# Reading a nanobody interface on a MoaF-like domain

A glutamate with tyrosines for neighbours is the most distinctive residue of this site, offering a negative charge in aromatic surroundings. It lies on a strand of the target, a MoaF-like domain-containing protein from Flammeovirgaceae.

Target sequence: MNKKDLAGKTLVYAYDNGESYQLDFEEKLVKWTCIAGSAKGYSGTEIYDFAEVAPDILFVSWLEKSREVVSAVFNLNTMKVFCSYVYEMEKHQWEGKIISFSGR

Starting nanobody: QVQLVESGGGLVQPGGSLRLSCAASGFTFSKYDMAWFRQAPGKEREGVSWLRSSDGYTTYVDSVKDRFTISRHNANNTVYLQMNMLKPEDTAIYYCAAARPIRLRRLLENMEYWGQGTQVTVSS

A model of the two together, with the target as the first chain:
């Protein structure tokens, strides 16, 4: 799987901390939307990096215009997500579940 | 004593505009992030806009994007919210808030100072 294969797909996931997100992929850009949590209703569109690091294990990362760095691993075999968020000198790591991965 | 005093609320027709002002005092204004929140009847308080002090970065909740503009005027210690193309769904009490530099995903939880709010009503 490469970025062309990702284009048009939507990924929905929820972290154990109560935050939930939707990612809408294009070939070069990803739109993230917070659908639950304290940032609900905010979104952004960012240039992203992608690698399928093992069969059905996706590593996605991007820099947000707010200067947060997001790195996430989506394991489609287990339907689990793991993420790291970095802002300034703060780092946060959370786990969660993949709700859906769908598209054309 | 820190004070945030909102003004400029009122009744406006759908499609109309309002400019909210928030006069700040009692802290070093240029070093604080400023934000607007709103609370509609029966709803939780939600973020509307954030303006970061370090570089002037602004962001908006999707429901107001391209209609609302946050700005600051450091000489007058005032932050503004220009609200255009107002909809009935924008009806709420609007709050000005301030904090030392924070991250977007923690805006509500990390606000240090709040104004008393100003009512905006959008009705035909």
């Amino acid at each position: 799987m490469n970025k062309k294969d990702l284009a048009g797909k939507t990924l929905v996931y929820a972290y154990d901390n109560g935050e939930s997100y939707q990612l809408d992929f294009e070939e070069k850009l990803v739109k993230w939307t917070c659908i639950a949590g304290s940032a609900k209703g905010y979104s952004g569109t960012e240039i992203y990096d992608f690698a399928e690091v093992a069969p059905d294990i996706l590593f996605v990362s991007w820099l947000e215009k707010s200067r947060e760095v997001v790195s996430a691993v989506f394991n489609l075999n287990t339907m689990k997500v793991f993420c790291s968020y970095v802002y300034e000198m703060e780092k946060h790591q959370w786990e969660g579940k993949i709700i859906s991965f769908s598209g054309r | 004593q820190v004070q945030l005093v909102e003004s400029g609320g009122g009744l406006v027709q759908p499609g109309g505009s309002l400019r909210l002002s928030c006069a700040a005092s009692g802290f070093t204004f240029s070093k604080y992030d400023m934000a607007w929140f709103r609370q509609a009847p029966g709803k939780e308080r939600e973020g509307v806009s954030w303006l970061r002090s370090s570089d002037g970065y602004t962001t908006y909740v999707d429901s107001v994007k391209d209609r609302f503009t946050i700005s600051r005027h450091n000489a007058n210690n005032t932050v503004y919210l220009q609200m255009n193309m107002l909809k009935p769904e924008d009806t709420a009490i609007y709050y000005c808030a301030a904090a030392r530099p924070i991250r977007l995903r923690r805006l509500l939880e990390n606000m240090e100072y709040w104004g008393q709010g100003t009512q905006v009503t959008v009705s035909s």

Residues are numbered sequentially along each chain, not by an antibody scheme. Every structure and change in binding described here is a computed prediction, and none is measured.

The nanobody's CDR3 loop faces that glutamate, target Glu68. Its CDR2 loop lies against target Lys65, Ser66 and Arg67, while its framework meets target Gly41, Tyr42 and Ser43. Each mutant is a nanobody made from the running best and compared with it, beginning with the starting design.

## CDR3 at the glutamates, CDR2 alongside

Q: Binder Arg105, in CDR3, forms salt bridges with target Glu64 and Glu68, hydrogen-bonds to Tyr21 and rests against Tyr85. What does Arg105Tyr do?

A: The mutation is predicted to be very harmful, and the nanobody can no longer be placed reliably. Tyrosine's bulky, neutral ring probably cannot reproduce the way arginine's nitrogens engage the carboxylates.

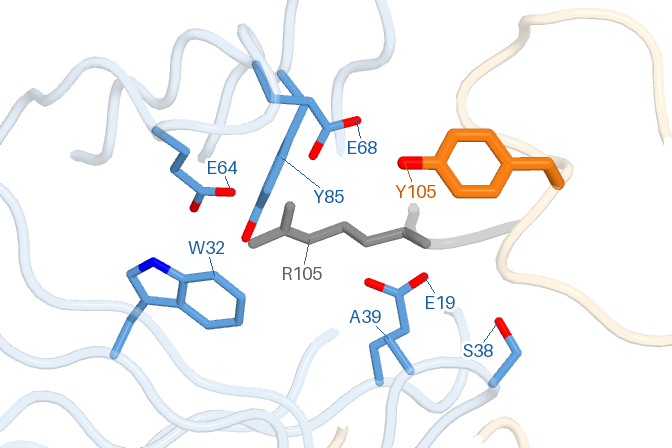
Arg105Tyr is overlaid on the earlier pose near target Glu64 and Glu68, with the old side chain gray, the new one orange and target residues blue. Here and below, any dashes link polar atoms that lie close in one sampled model; a bond that most other predictions lack is treated as absent in the text.

Q: In CDR2, Tyr57 lies against target Lys65 and Ser66. What if Tyr57Ser is paired with Arg105Met, at the position facing the glutamates?

A: Together they are predicted to be very harmful, with no dependable pose. Methionine offers length without a hydrogen-bond donor, and serine lacks the ring, so either could be responsible.

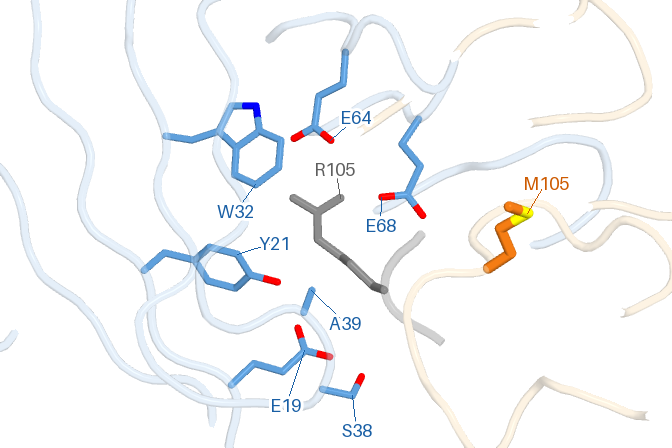
Arg105Met is overlaid on the earlier pose near target Tyr21, Glu64 and Glu68.

Q: Also in CDR2, Arg52 hydrogen-bonds to target Tyr87 and the Ser66 backbone, but sits against the like-charged Arg67. Binder Asp55 forms a salt bridge with that same arginine. How do Arg52Asn and Asp55Tyr fare?

A: This mutant is predicted to be very harmful, and its placement is uncertain. Any relief from charge repulsion may be outweighed by losing the salt bridge and arginine's reach.

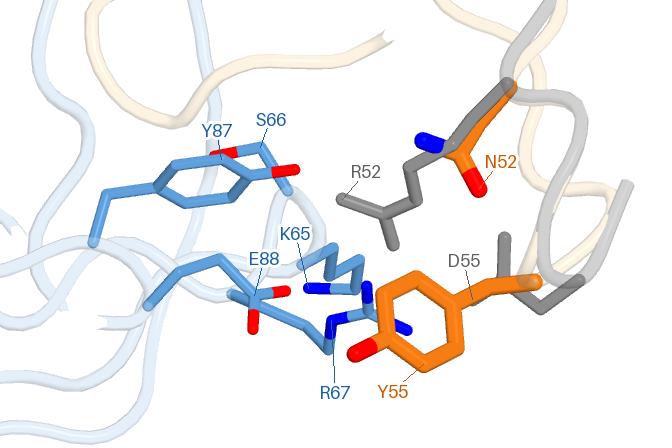
Arg52Asn and Asp55Tyr are overlaid on the earlier pose near target Ser66, Arg67 and Tyr87.

Q: Suppose Arg52Tyr puts a ring beside target Arg67, while Tyr57Thr removes the one against target Lys65 and Ser66. What follows?

A: The exchange is predicted to be strongly harmful. There is no trustworthy pose to inspect, but a ring at one position apparently cannot make up for what the pair gives away.

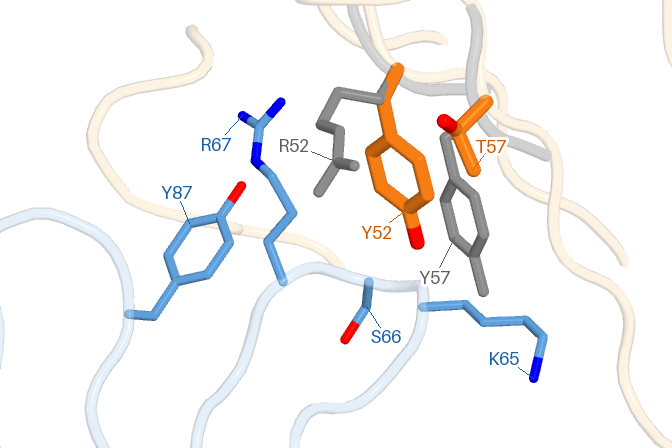
Arg52Tyr and Tyr57Thr are overlaid on the earlier pose near target Lys65, Ser66 and Arg67.

Q: What about a small polar residue in place of the arginine bridging target Glu64 and Glu68, as in Arg105Ser?

A: It is predicted to be very harmful and leaves the complex ill defined. Serine can donate a hydrogen bond, but is probably too short to deliver it here.

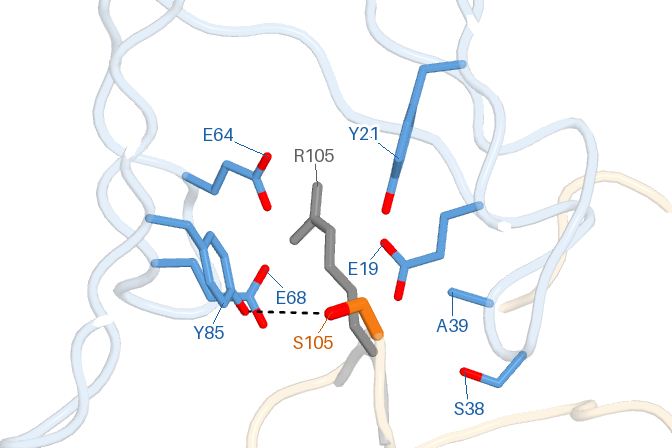
Arg105Ser is shown with target Tyr21, Glu64 and Glu68.

Q: Arg103, in CDR3, forms a salt bridge with target Glu68 and leans on Tyr87 and His92. What happens when Arg103Glu accompanies Tyr57His, which alters the ring against target Lys65 and Ser66?

A: The pair is predicted to be very harmful, and no reliable pose emerges. The new glutamate may repel target Glu68, although the smaller CDR2 ring could also explain the result.

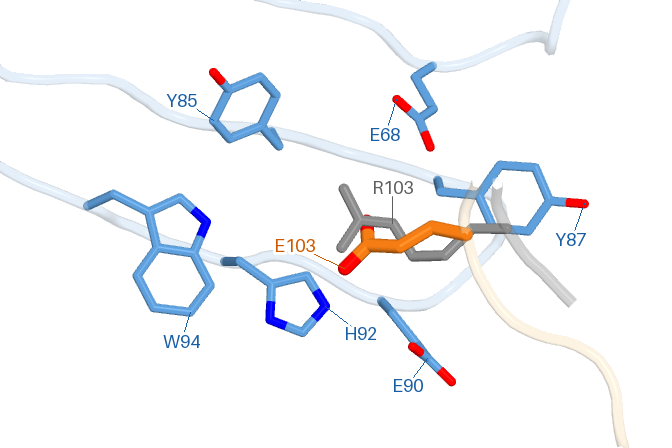
Arg103Glu is shown with target Glu68, Tyr87 and His92.

## The base of CDR3 and the flank of CDR2

Q: Ala99, early in CDR3, has no lasting contact with the target. What does Ala99Gly change?

A: It is predicted to be harmless, but no better, so the running best keeps alanine. Glycine makes no lasting contact either, suggesting that this methyl group matters little to the interface.

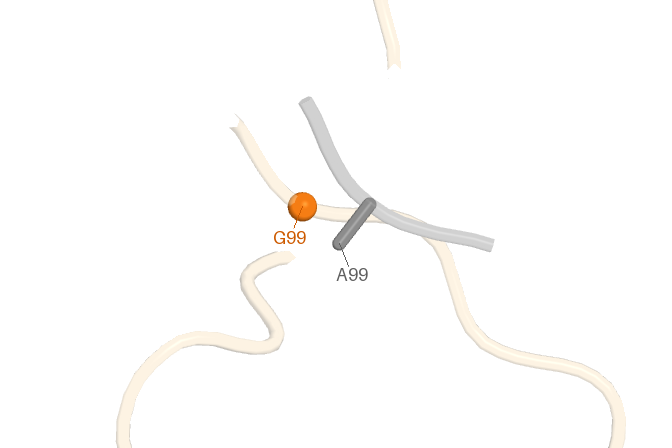
Ala99Gly is shown with no target residue near enough to draw.

Q: How does Tyr57Gln fare, putting a flexible amide where the ring meets target Lys65 and Ser66?

A: This mutation alone is predicted to be very harmful, leaving no credible pose. Tyrosine's broad, rigid face probably supplies packing that glutamine cannot.

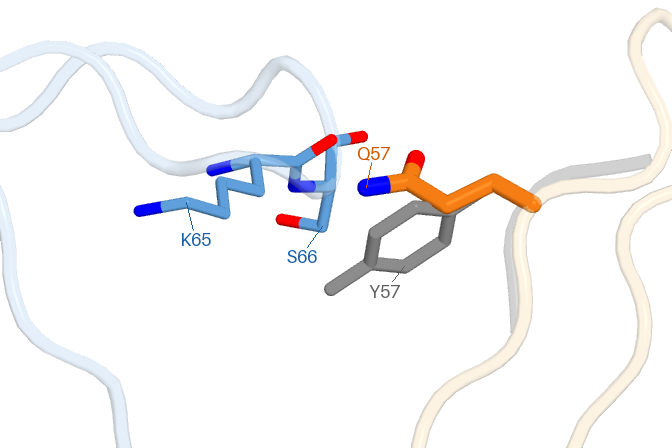
Tyr57Gln is overlaid on the earlier pose near target Lys65 and Ser66.

## CDR3 between the strands and the target's Ser38 loop

Q: Binder Arg103 and Arg105 both pair with target Glu68. What if Arg103Leu and Arg105Phe offer hydrophobic side chains to the surrounding rings?

A: The combination is predicted to be severely harmful, with the nanobody's position unresolved. Covering carboxylates without supplying polar partners is a likely cost.

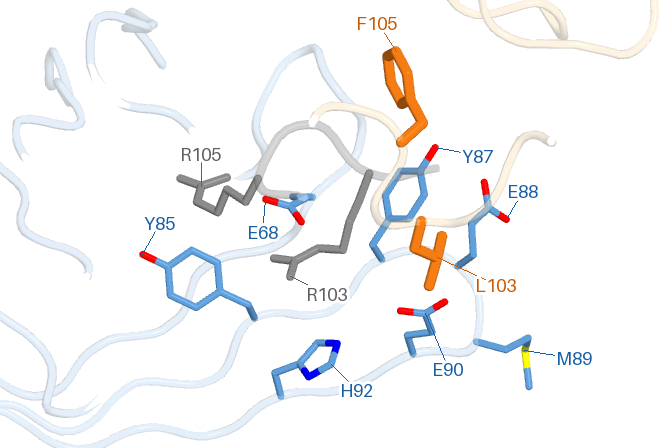
Arg103Leu and Arg105Phe are overlaid on the earlier pose near target Glu68, Tyr85 and Tyr87.

Q: Arg103Ser shortens the side chain touching target Glu68, Tyr87 and His92, while Leu108Arg changes a CDR3 residue with no steady partner. What is their joint effect?

A: They are predicted to be very helpful, and this mutant becomes the running best. Binder Ser103 hydrogen-bonds to target Glu68 and fits against Tyr87, while binder Arg108 meets target Ser38 through packing and a backbone hydrogen bond.

Elsewhere, binder Arg105 gains a backbone hydrogen bond to target Glu68 and contact with Trp94, and binder Ser49 gains a backbone hydrogen bond to target Tyr42. The loop may be seating more closely, though neither mutation can take the credit alone.

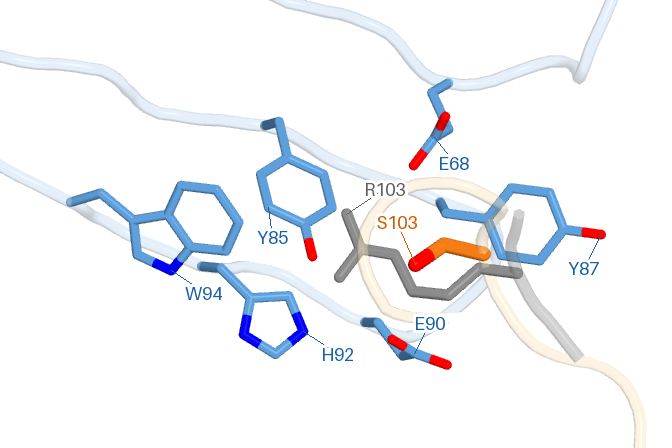
Arg103Ser is shown with target Glu68, Tyr87 and His92.

Q: Glu109, in CDR3, makes a backbone hydrogen bond to target Ser38. What comes of Glu109His?

A: The swap is predicted to be harmless, with no clear gain, and is not carried forward. Histidine keeps the bond, which needs no particular side chain, and adds packing against Ser38. Binder Ser103 gains a hydrogen bond to target Glu90 as binder Arg106 loses contact with target Tyr85, so the changes may cancel.

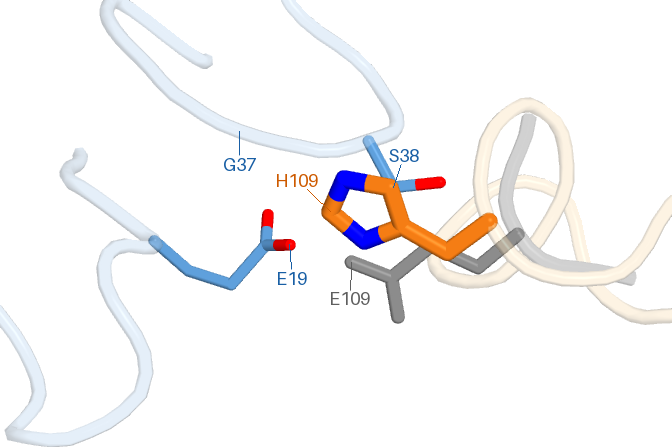
Glu109His is shown with target Glu19, Gly37 and Ser38.

Q: Ile102, in CDR3, only grazes target Tyr87 and Glu90, while binder Arg105 bridges the glutamates amid target Tyr21, Tyr85 and Trp94. How do Ile102Trp and Arg105Thr fare?

A: They are predicted to be very harmful, giving no dependable complex. Threonine probably shares serine's lack of reach, and tryptophan may add crowding.

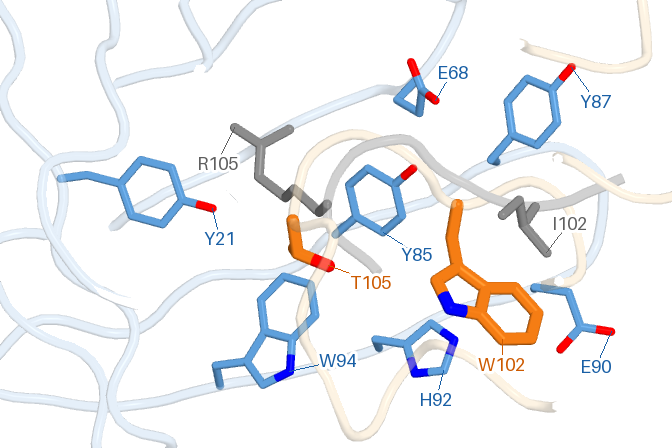
Ile102Trp and Arg105Thr are shown with target Glu68, Tyr85 and Tyr87.

Q: Leu104, in CDR3, rests on target Tyr42, and binder Arg52 hydrogen-bonds to target Ser66 and Tyr87. What do Arg52Val and Leu104Arg do together?

A: This mutant is predicted to be very harmful and cannot be positioned with confidence. Valine's side chain cannot hydrogen-bond, and arginine brings charge to a hydrophobic contact. Either could be the cause.

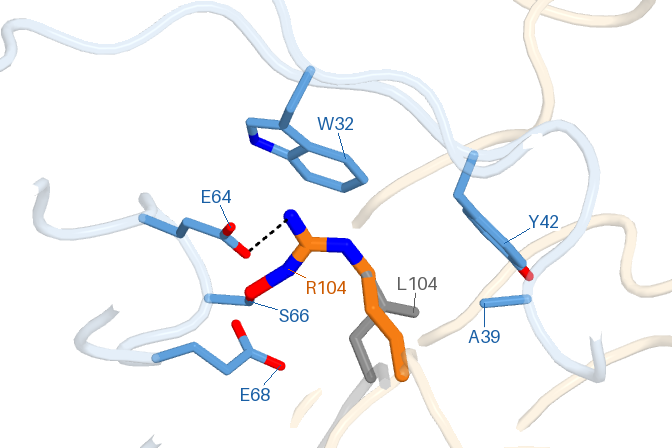
Leu104Arg is shown with target Trp32, Tyr42 and Glu64.

Q: Leu107, in CDR3, touches target Tyr42 and makes a backbone hydrogen bond to Ser38. What happens when Leu107Ile moves the side chain's branch point?

A: The mutation is predicted to be helpful and joins the running best. Isoleucine keeps those contacts and adds target Ala39, suggesting a closer fit to this loop. Meanwhile binder Arg52 gains packing against target Ser66 but loses its hydrogen bond to Tyr87.

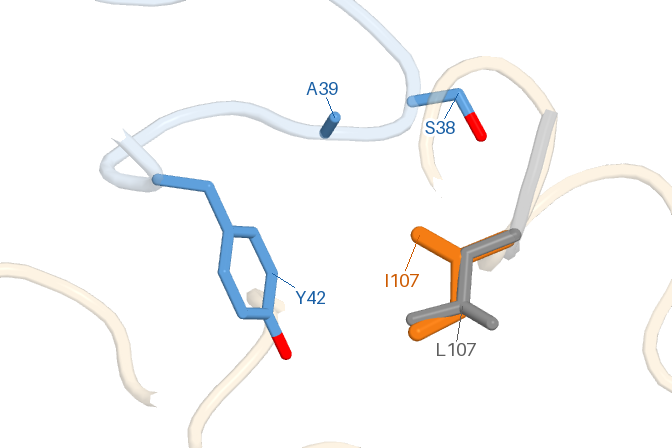
Leu107Ile is shown with target Ser38, Ala39 and Tyr42.

## The rings around target Glu64 and Glu68

Q: Binder Ile102 now brushes target Tyr87, and binder Arg105 holds its salt bridges beside target Tyr85 and Trp94. What of Ile102Leu with Arg105Gly?

A: The pair is predicted to be very harmful, with no settled pose. Glycine is the likelier cause, since it removes a well-connected side chain and loosens the backbone.

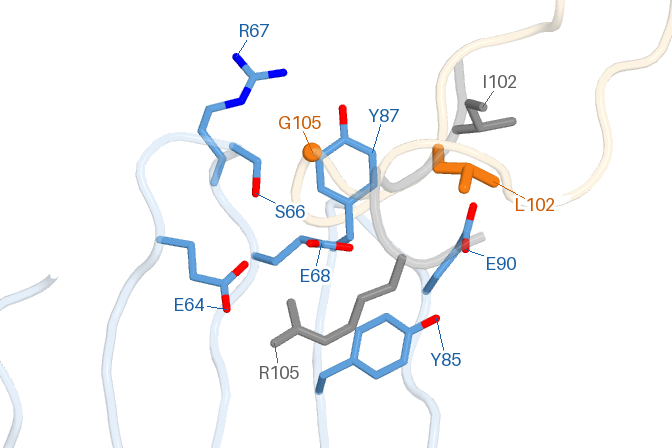
Ile102Leu and Arg105Gly are overlaid on the earlier pose near target Glu64, Glu68 and Tyr87.

Q: Binder Glu109, bonded through the backbone to target Ser38, lies near the like-charged target Glu19. What if Glu109Asn removes its charge while Arg105Tyr replaces the partner of target Glu64 and Glu68?

A: The result is predicted to be very harmful, and the pose is unreliable. Tyrosine probably fits as poorly as it does in the starting design, masking any benefit from reduced repulsion.

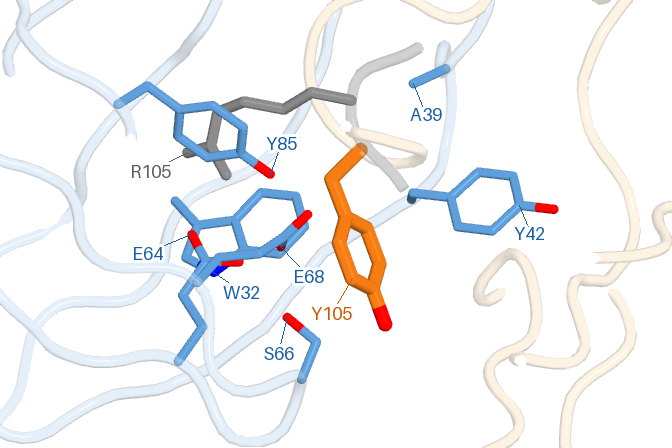
Arg105Tyr is shown with target Trp32, Glu64 and Glu68.

Q: Ile102Val trims the residue skimming target Tyr87, and Arg105His puts an imidazole in place of the arginine bridging target Glu64 and Glu68. How does this mutant compare?

A: It is predicted to be helpful, and both mutations enter the running best. Binder His105 hydrogen-bonds to target Tyr21 and Glu64 and nestles against Trp32, Glu68 and Tyr85, while binder Val102 still only skims target Tyr87.

Binder Glu46 and Trp50 gain packing against target Lys40 and Ser66 respectively, and binder Arg52 recovers its bond to target Tyr87. In exchange, target Arg67 loses packing from binder Arg52 and a hydrogen bond from binder Ser54, and binder Ser103 packs less against target Glu68.

Histidine plausibly suits the pocket by combining hydrogen-bonding nitrogens with a compact ring, but its contribution cannot be separated from valine's.

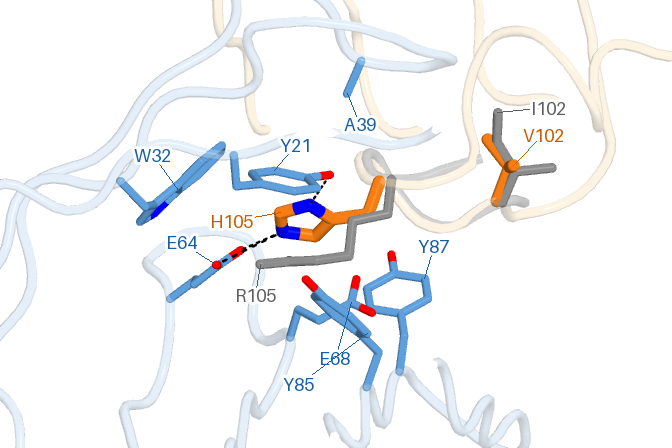
Ile102Val and Arg105His are shown with target Tyr21, Trp32, Glu64 and Tyr87.

## CDR2 against target Lys65 and Ser66

Q: In CDR2, Tyr57 still covers target Lys65 and Ser66, and Thr59 touches target Tyr42. What happens with Tyr57Ser and Thr59Ala?

A: Shrinking both is predicted to be very harmful. Binder Ala59 still meets target Tyr42, but Ser57 has no steady partner, making the missing ring the likelier cause. Binder Glu46 also loses its packing and salt bridge with target Lys40, and binder His105 loses target Tyr85. New contacts from binder Leu104 to target Trp32 and Glu68 apparently do not compensate.

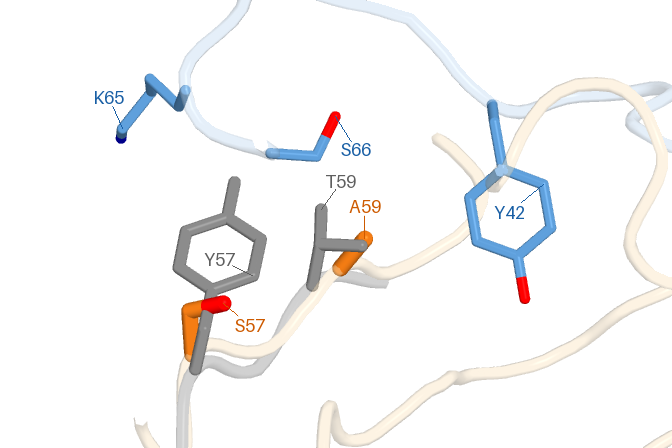
Tyr57Ser and Thr59Ala are shown with target Tyr42, Lys65 and Ser66.

Q: What does Tyr57Leu do, setting an aliphatic side chain where the ring meets target Lys65 and Ser66?

A: It is predicted to be strongly harmful. Leucine reaches target Ser66 but not Lys65. Binder Leu104 and Arg106 gain contact with target Trp32 and Tyr85 respectively, while binder His105 loses packing against target Glu68 and Tyr85. The tyrosine may therefore help position even CDR3.

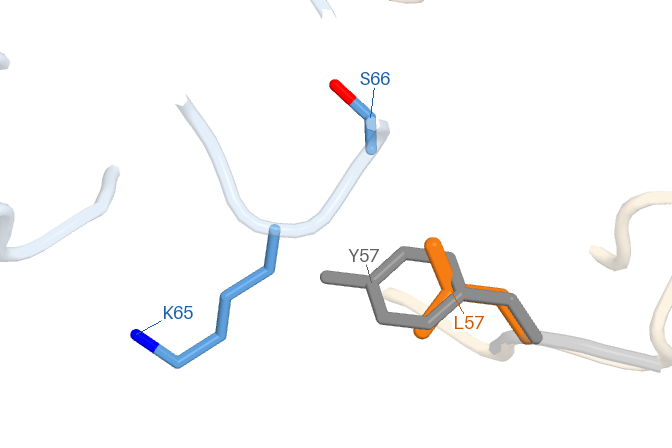
Tyr57Leu is shown with target Lys65 and Ser66.

## The whole interface

The overall best design carries Ile102Val, Arg103Ser, Arg105His, Leu107Ile and Leu108Arg. Together these are predicted to be very helpful relative to the start, and the interface is modelled with confidence.

Final sequence: QVQLVESGGGLVQPGGSLRLSCAASGFTFSKYDMAWFRQAPGKEREGVSWLRSSDGYTTYVDSVKDRFTISRHNANNTVYLQMNMLKPEDTAIYYCAAARPVSLHRIRENMEYWGQGTQVTVSS

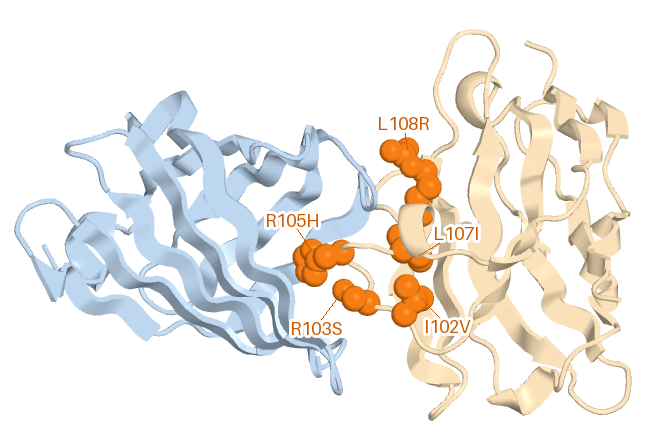
The final complex shows the target in pale blue and the binder in pale orange, with side chains that differ from the start as orange spheres.

At the target's glutamates, the predictions favor polar partners of suitable shape. Binder position 105 does best with histidine or arginine, whose nitrogens can reach target Glu64. Position 103 need not be charged, since serine, tested alongside Arg108, still engages target Glu68.

Along the target's Ser38 loop, the favored design makes backbone hydrogen bonds from binder residues 106 to 109, with isoleucine at 107 against target Ala39. Binder Arg106 also pairs with target Glu90, and binder Leu104 rests on target Tyr42. In the framework, Glu46 meets target Lys40, while Ser49, Val61 and Asp62 line target residues 41 to 43.

In CDR2, the predictions clearly favor tyrosine at 57, spanning target Lys65 and Ser66. They also support keeping binder Arg52 and Asp55 for their polar contacts, though that evidence comes only from paired mutations.

Binder positions 99 and 109 tolerate the single mutations tried alone. What the predictions most consistently disfavor is giving up the tyrosine at 57, or filling 105 with a short side chain, a purely hydrophobic one or a tyrosine.